The site on this ACT domain-containing protein from Candidatus Micrarchaeota poses a problem of mixed chemistry. Its strands expose aromatic and aliphatic side chains close to acidic and basic ones, so a binder must cover greasy surface without stranding the neighboring charges. The binder here is a nanobody, numbered sequentially along its chain. All structures and outcomes below are model predictions, not experimental results.

Target: MKELTIFAEDRVGLLAKISNKLSEKKININYISAESIGGTAVIHLVVKDAEKVKRVLEEAGFLTAVSDVLVLKLTDRPGEMGTVAAILAFKGVNIRSVYSLEKKGKGGIFAFKVDDIKKAKEAVRSYVYTGMD

Starting nanobody, the first working design: QVKLEESGGGSVQAGGSLRLSCAASGHTSSLSPMGWFRQVPGKEREGVARILRGGGSTWYADSVRDRFTISQDNAKNTVYLQMNSLKLEDTAIYYCTLIPFDPDTGRVRPNVWGQGTQVTVSS

Predicted structure:
């Protein structure tokens, strides 16, 4: 999974327009968030096929960039989120946000937005979701 | 800190052309959107055109589509706005803006704004 960032005019109905375009192509969105920065709407999507989704959105006239995101598989064991957070803190990696992408039993697949994704991947490699399970 | 320096504004008769330039200096992310807003005194700023640097994607407001062209010179960290077939309604202060974006982490930071440049279209 990768993150897409869309830069658009901050207007009423923007999310509906994006959602409708993706629905036309039967694309599932694992996560979506939106924020306004200086009169510009900034929309973050997490999807399985980022390059396909990027092409669809660009054809619809949206400025779209792809970036990496730390995707971890966590179990339902108590404290596992805290363990991952402690490992990242020990390595000096700041966590900007964490959000759920998908449930897997009582655990799940989570996105971590961090300030150093390469260092973070190395520190928590055993938790990194490969998409193979 | 990123700074934006605008140039190319001025006065022109309706139907004429102008070319605005905006150069970014300081630390910029590799794939940062740049573009233009305009403001008529007493009204809210409105988006004019945007380009995703390095990605080539562009956006235009409907009121300027097919008359204005945004382009880039990434070697100079500069974007240009070619304004053709200018109308009286295009008279405004034009502001360059850049959205700092880090493609490695997906981080977006608050916009940087230029000082503005006046464009005046007369009949």
């Amino acid at each position: 999974m990768k993150e897409l960032t869309i830069f658009a005019e901050d207007r009423v109905g923007l999310l509906a327009k994006i959602s409708n375009k993706l629905s036309e192509k039967k694309i599932n969105i694992n996560y979506i968030s939106a924020e306004s920065i200086g009169g510009t709407a900034v929309i973050h999507l997490v999807v399985k096929d980022a390059e396909k989704v990027k092409r669809v959105l660009e054809e619809a006239g949206f400025l779209t960039a792809v970036s990496d995101v730390l995707v971890l598989k966590l179990t339902d064991r108590p404290g596992e989120m805290g363990t991952v957070a402690a490992i990242l803190a020990f390595k000096g990696v700041n966590i900007r946000s964490v959000y759920s992408l998908e449930k897997k039993g009582k655990g799940g697949i989570f996105a971590f937005k961090v300030d150093d994704i390469k260092k973070a991947k190395e520190a928590v490699r055993s938790y990194v979701y490969t998409g193979m399970d | 800190q990123v700074k934006l320096e605008e140039s190319g504004g001025g006065s022109v008769q309706a139907g004429g052309s102008l070319r605005l330039s905006c150069a970014a200096s300081g630390h910029t992310s590799s794939l940062s959107p740049m573009g233009w807003f305009r403001q008529v005194p007493g009204k809210e700023r409105e988006g004019v055109a945007r380009i995703l640097r390095g990605g080539g994607s562009t956006w235009y407001a409907d009121s300027v589509r097919d008359r204005f062209t945004i382009s880039q010179d990434n070697a100079k960290n500069t974007v240009y706005l070619q304004m053709n077939s200018l109308k009286l309604e295009d008279t405004a202060i034009y502001y360059c803006t850049l959205i700092p974006f880090d493609p490695d982490t997906g981080r977006v930071r608050p916009n940087v704004w230029g000082q503005g440049t006046q464009v005046t279209v007369s009949s």

## Round 1: L52I+S57L

In CDR2, L52 rests on target A65, while S57 hydrogen-bonds to target E58 and lies against L63. Engineered into the working design, L52I+S57L tightens predicted binding, and both mutations are kept. I52 reaches target F7, L63 and T64, and L57 leans on E58. Broader nonpolar contact plausibly outweighs the lost hydrogen bond, though neither mutation can be credited alone.

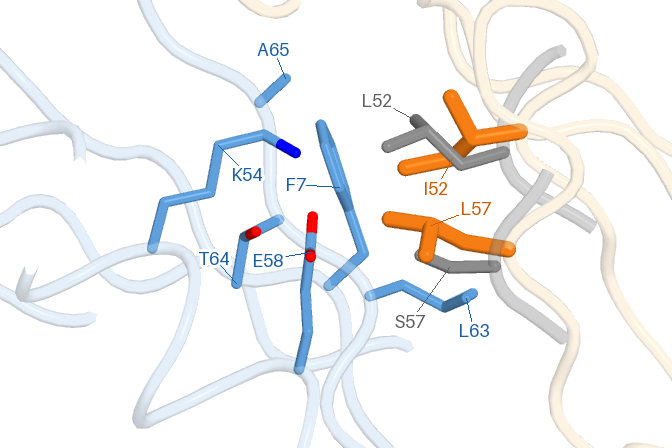
L52I+S57L near target F7, E58, L63 and T64, with old side chains gray, new ones orange and target residues blue. Only one of the repeated predictions is pictured each time, with dashes for its possible hydrogen bonds; the description keeps to bonds found in a majority of the models.

## Round 2: I52L+N111V

I52 sits against target F7, L63 and T64, whereas N111 in CDR3 only grazes I37, G38 and T40. Judged against the working design, I52L+N111V confers greatly diminished predicted binding. No reliable pose emerges. Isoleucine's branching may fit better, but the starting design accommodates leucine, so valine or the combination could be responsible.

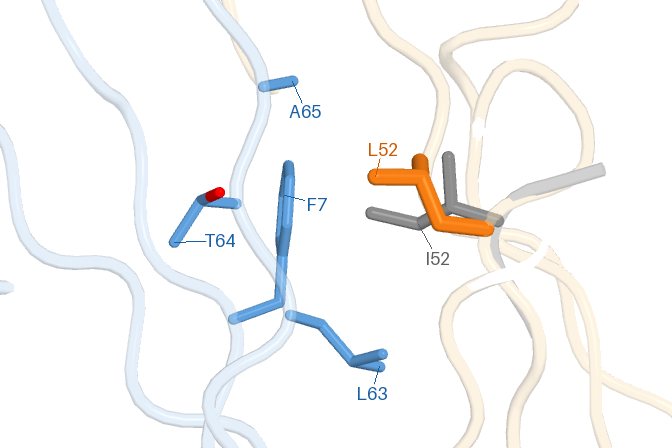
I52L, overlaid on the earlier pose, beside target F7, L63, T64 and A65.

## Round 3: R50E+P103I

R50 in CDR2 forms a salt bridge with target E9, hydrogen-bonds to T40 and contacts L63. In CDR3, P103 shares a backbone hydrogen bond with target D68. According to the prediction, R50E+P103I makes the binder far worse at holding the target. Its placement becomes uncertain. Glutamate would face a like charge at E9, and losing proline may also relax the loop.

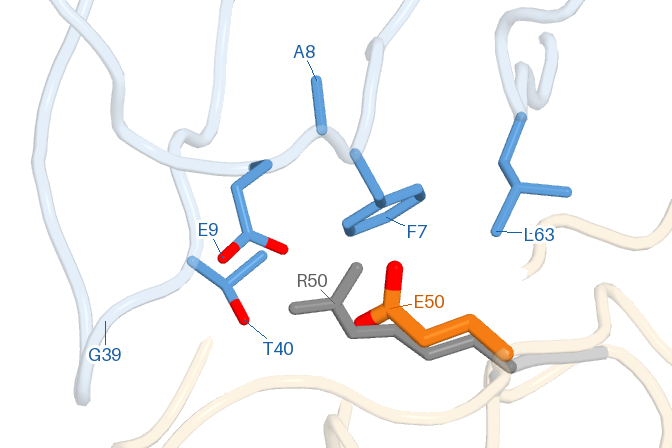
R50E, superimposed on the earlier pose, near target E9, T40 and L63.

## Round 4: T58S+G106D

The binder's T58 brushes target L63, and G106 in CDR3 skims a polar patch that includes target E3, D68 and K113. With T58S+G106D in place, the binder is predicted to underperform the working design badly. The model finds no convincing pose. Aspartate may crowd the patch or be repelled by its acids, although T58S could contribute.

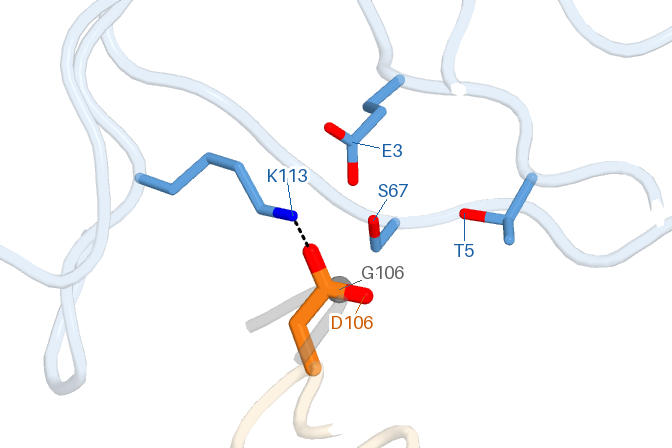
G106D with target E3, T5, S67 and K113.

## Round 5: P110E+N111A

Both CDR3 residues are peripheral, P110 grazing target I37 and N111 grazing I37, G38 and T40. Introduced into the working design, P110E+N111A tightens predicted binding and is carried forward. The new side chains scarcely meet the target either, but framework W113 gains contact with target G38. The loop's base may settle more comfortably, though the contacts explain little.

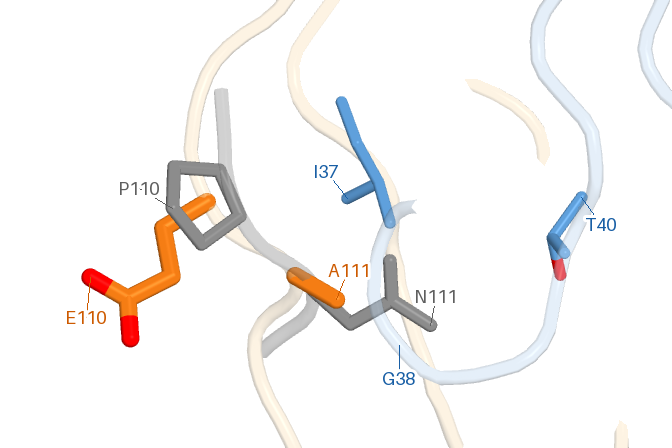
P110E+N111A near target I37, G38 and T40.

## Round 6: R50E+I52L

R50 pairs with target E9, I52 covers F7, and both touch L63. Relative to the working design, R50E+I52L confers much weaker predicted binding. No dependable pose remains. Each mutation has now fared badly in two pairings, and repulsion between E50 and target E9 is the most evident chemical explanation.

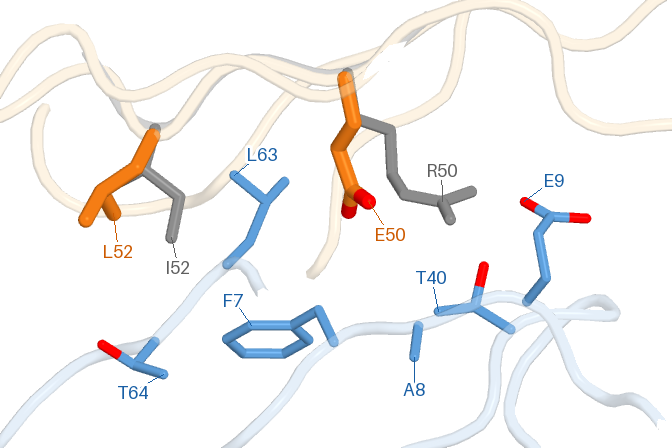
R50E+I52L, laid onto the earlier pose, near target F7, E9 and L63.

## Round 7: P33G+V108F

P33 in CDR1 lies on target F7, and V108 in CDR3 nestles against I37 and V42. In the model, P33G+V108F makes the binder far worse at holding the target. The complex has no trustworthy arrangement. Glycine removes a rigid, nonpolar ring, while phenylalanine may overfill a space suited to valine.

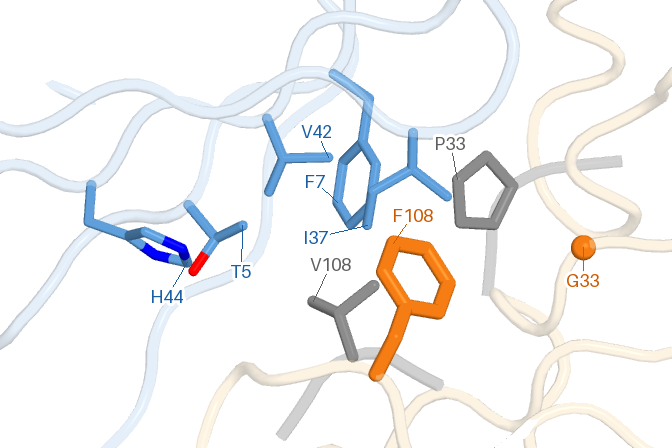
P33G+V108F among target F7, I37 and V42.

## Round 8: L57H+W59H

In CDR2, L57 leans on target E58, and W59 spans E9 and L63. Carrying L57H+W59H, the binder falls far short of the working design in predicted binding. H57 touches L63 instead of E58, and H59 retains only E9. The more polar imidazoles probably bury this surface less effectively than leucine and the broad indole.

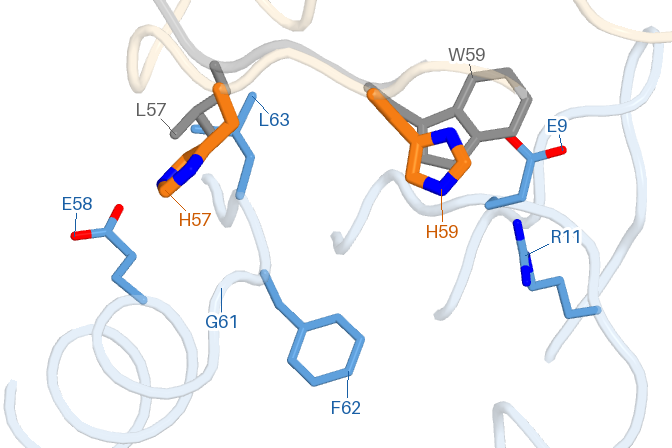
L57H+W59H near target E9, E58 and L63, with the old binder laid onto the new pose.

## Round 9: L31Y+I52W

L31 in CDR1 brushes target A65 and V66, while I52 contacts F7 and L63. Built into the working design, L31Y+I52W loosens predicted binding. Y31 finds no lasting partner, and W52 lies along target L63, T64 and A65, leaving F7. Binder L57, P103 and V108 gain contacts, but W59 loses L63. The bulky ring may shift the interface into a poorer fit.

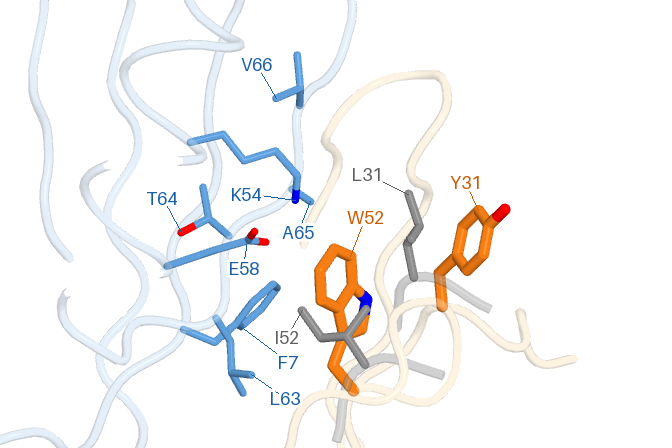
L31Y+I52W with target F7, L63, T64, A65 and V66.

## Round 10: I99W+G106L

I99 in CDR3 fits against target F7 and T40, and G106 skirts the patch around E3 and K113. Compared with the working design, I99W+G106L confers sharply diminished predicted binding. The model cannot place the binder with confidence. Both mutations add considerable volume, which suggests crowding at one position or both.

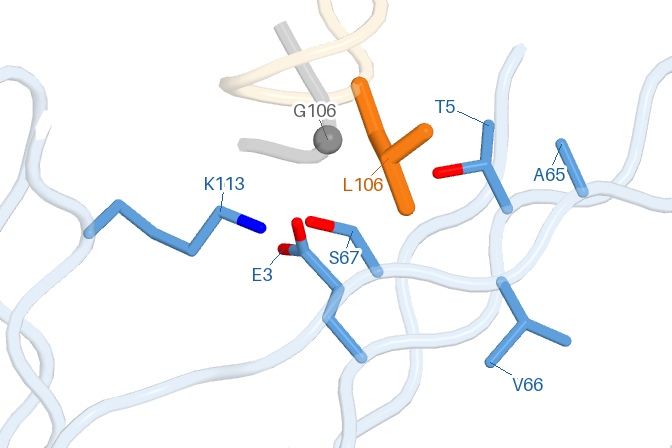
G106L near target E3, T5, S67 and K113.

## Round 11: R50F+L57Y

R50 engages target E9 and L63, and L57 rests on E58. By the prediction, R50F+L57Y leaves the binder much worse at holding the target. No credible pose results. Phenylalanine cannot balance the charge of E9, and tyrosine may be awkwardly large beside the target's helix.

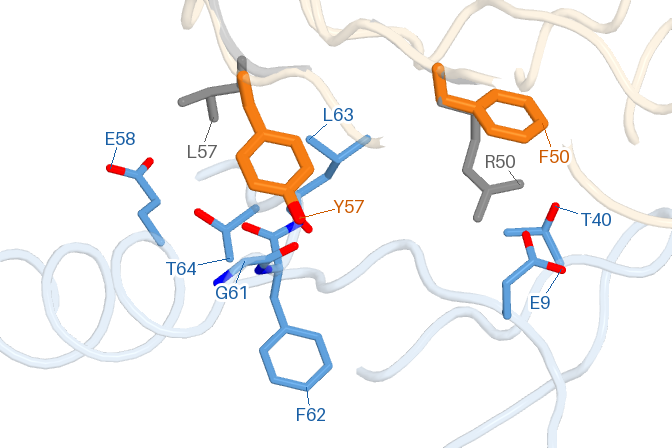
R50F+L57Y, overlaid on the earlier pose, near target E9, E58 and L63.

## Round 12: G55V+R109L

G55 in CDR2 has no persistent target contact, and R109 in CDR3 merely grazes target I37. With G55V+R109L in place, the binder is predicted to underperform the working design. V55 stays clear and L109 still grazes I37, so the contacts offer no explanation. Valine may strain a turn that prefers glycine.

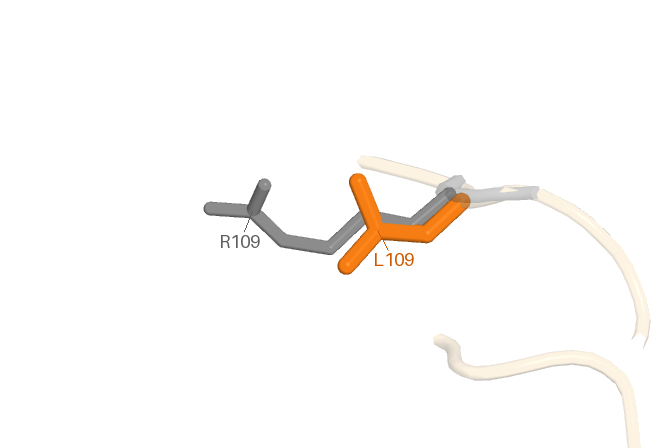
R109L, with no target residue close enough to be drawn.

## Round 13: T105D+G106D

In CDR3, T105 lies against target D115, and G106 passes near E3 and K113. Engineered into the working design, T105D+G106D greatly loosens predicted binding. D105 stays against D115, while D106 meets K113 but also approaches the like charge of E3. Binder L57 picks up target L63. Repulsion between carboxylates probably outweighs any benefit from the lysine.

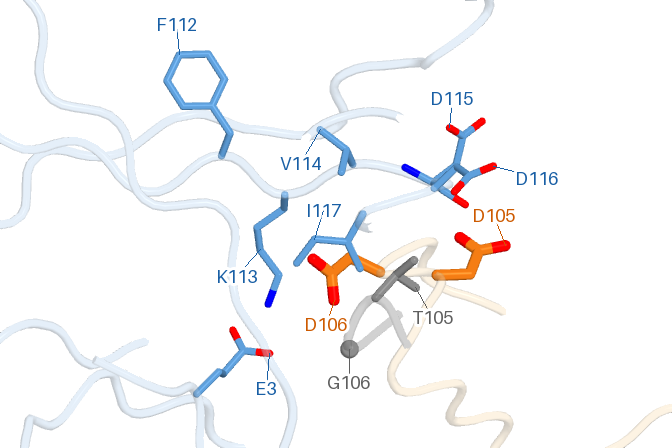
T105D+G106D near target E3, K113 and D115.

## Round 14: L57S+A111N

L57 contacts target E58, and A111 brushes I37 and G38. Judged against the working design, L57S+A111N, which restores both starting residues, confers diminished predicted binding. S57 hydrogen-bonds to target E58 and the T64 backbone, and N111 grazes T40. Binder P33, I52 and G55 gain contacts, but R50 and W59 both lose target E9, and framework F37 leaves G39. The new hydrogen bonds apparently fail to repay those losses.

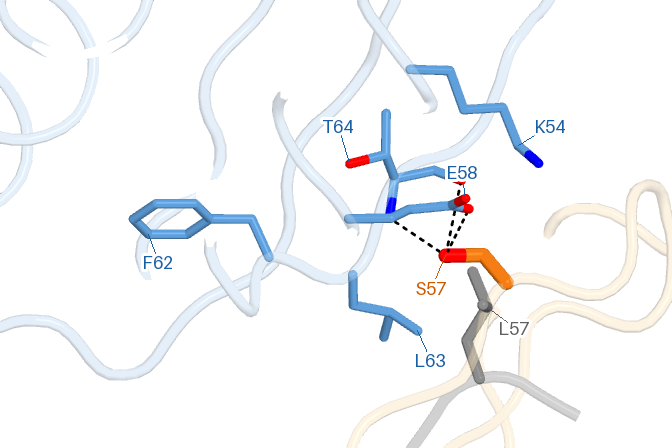
L57S beside target E58, L63 and T64.

## Round 15: L31N+R50K

L31 lightly touches target A65 and V66, while R50 bridges to E9 and contacts L63. According to the prediction, L31N+R50K makes the binder worse at holding the target. N31 has no steady partner. K50 keeps L63 and hydrogen-bonds to target T40, but the salt bridge is gone. Arginine's reach and broad guanidinium may matter beyond charge alone, though L31N could share the cost.

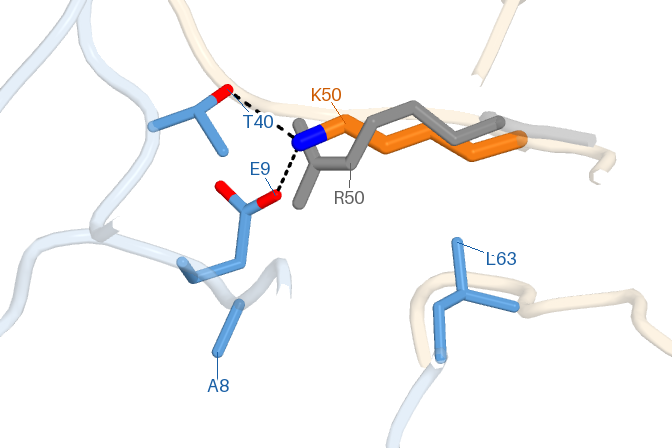
R50K with target A8, E9, T40 and L63.

## What the target asks of a binder

The best design overall carries L52I+S57L+P110E+N111A. Its predicted binding is far better than that of the starting nanobody, and its interface is modelled with moderate confidence.

Final sequence: QVKLEESGGGSVQAGGSLRLSCAASGHTSSLSPMGWFRQVPGKEREGVARIIRGGGLTWYADSVRDRFTISQDNAKNTVYLQMNSLKLEDTAIYYCTLIPFDPDTGRVREAVWGQGTQVTVSS

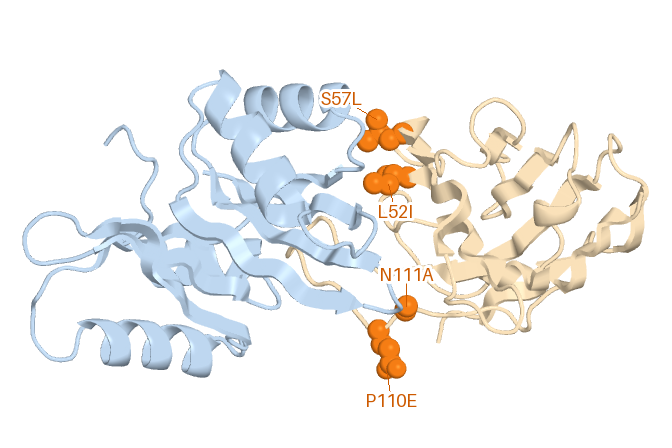
The final complex, with the target pale blue, the binder pale orange and side chains that differ from the start as orange spheres.

The predictions favor close-fitting nonpolar cover for target F7, supplied by binder P33, I52, I99 and F101, with compact V108 against target I37 and V42. Alongside, they favor arginine at binder position 50 to pair with target E9, tryptophan at 59 across E9 and L63, and leucine at 57 against E58. Framework F37 and W113 meet the target's G38–G39 loop, while binder T105 and R107 rest on target D115 and R96, the latter despite their like charges. Glycine at 106 and the E110–A111 pair complete the preferred CDR3.

The predictions disfavor acids at binder positions 50, 105 and 106, where target carboxylates lie close, as well as histidines at 57 and 59 and larger aromatic replacements at 52, 99 and 108. Because every mutation is tested in a pair, these preferences for single positions remain inferences.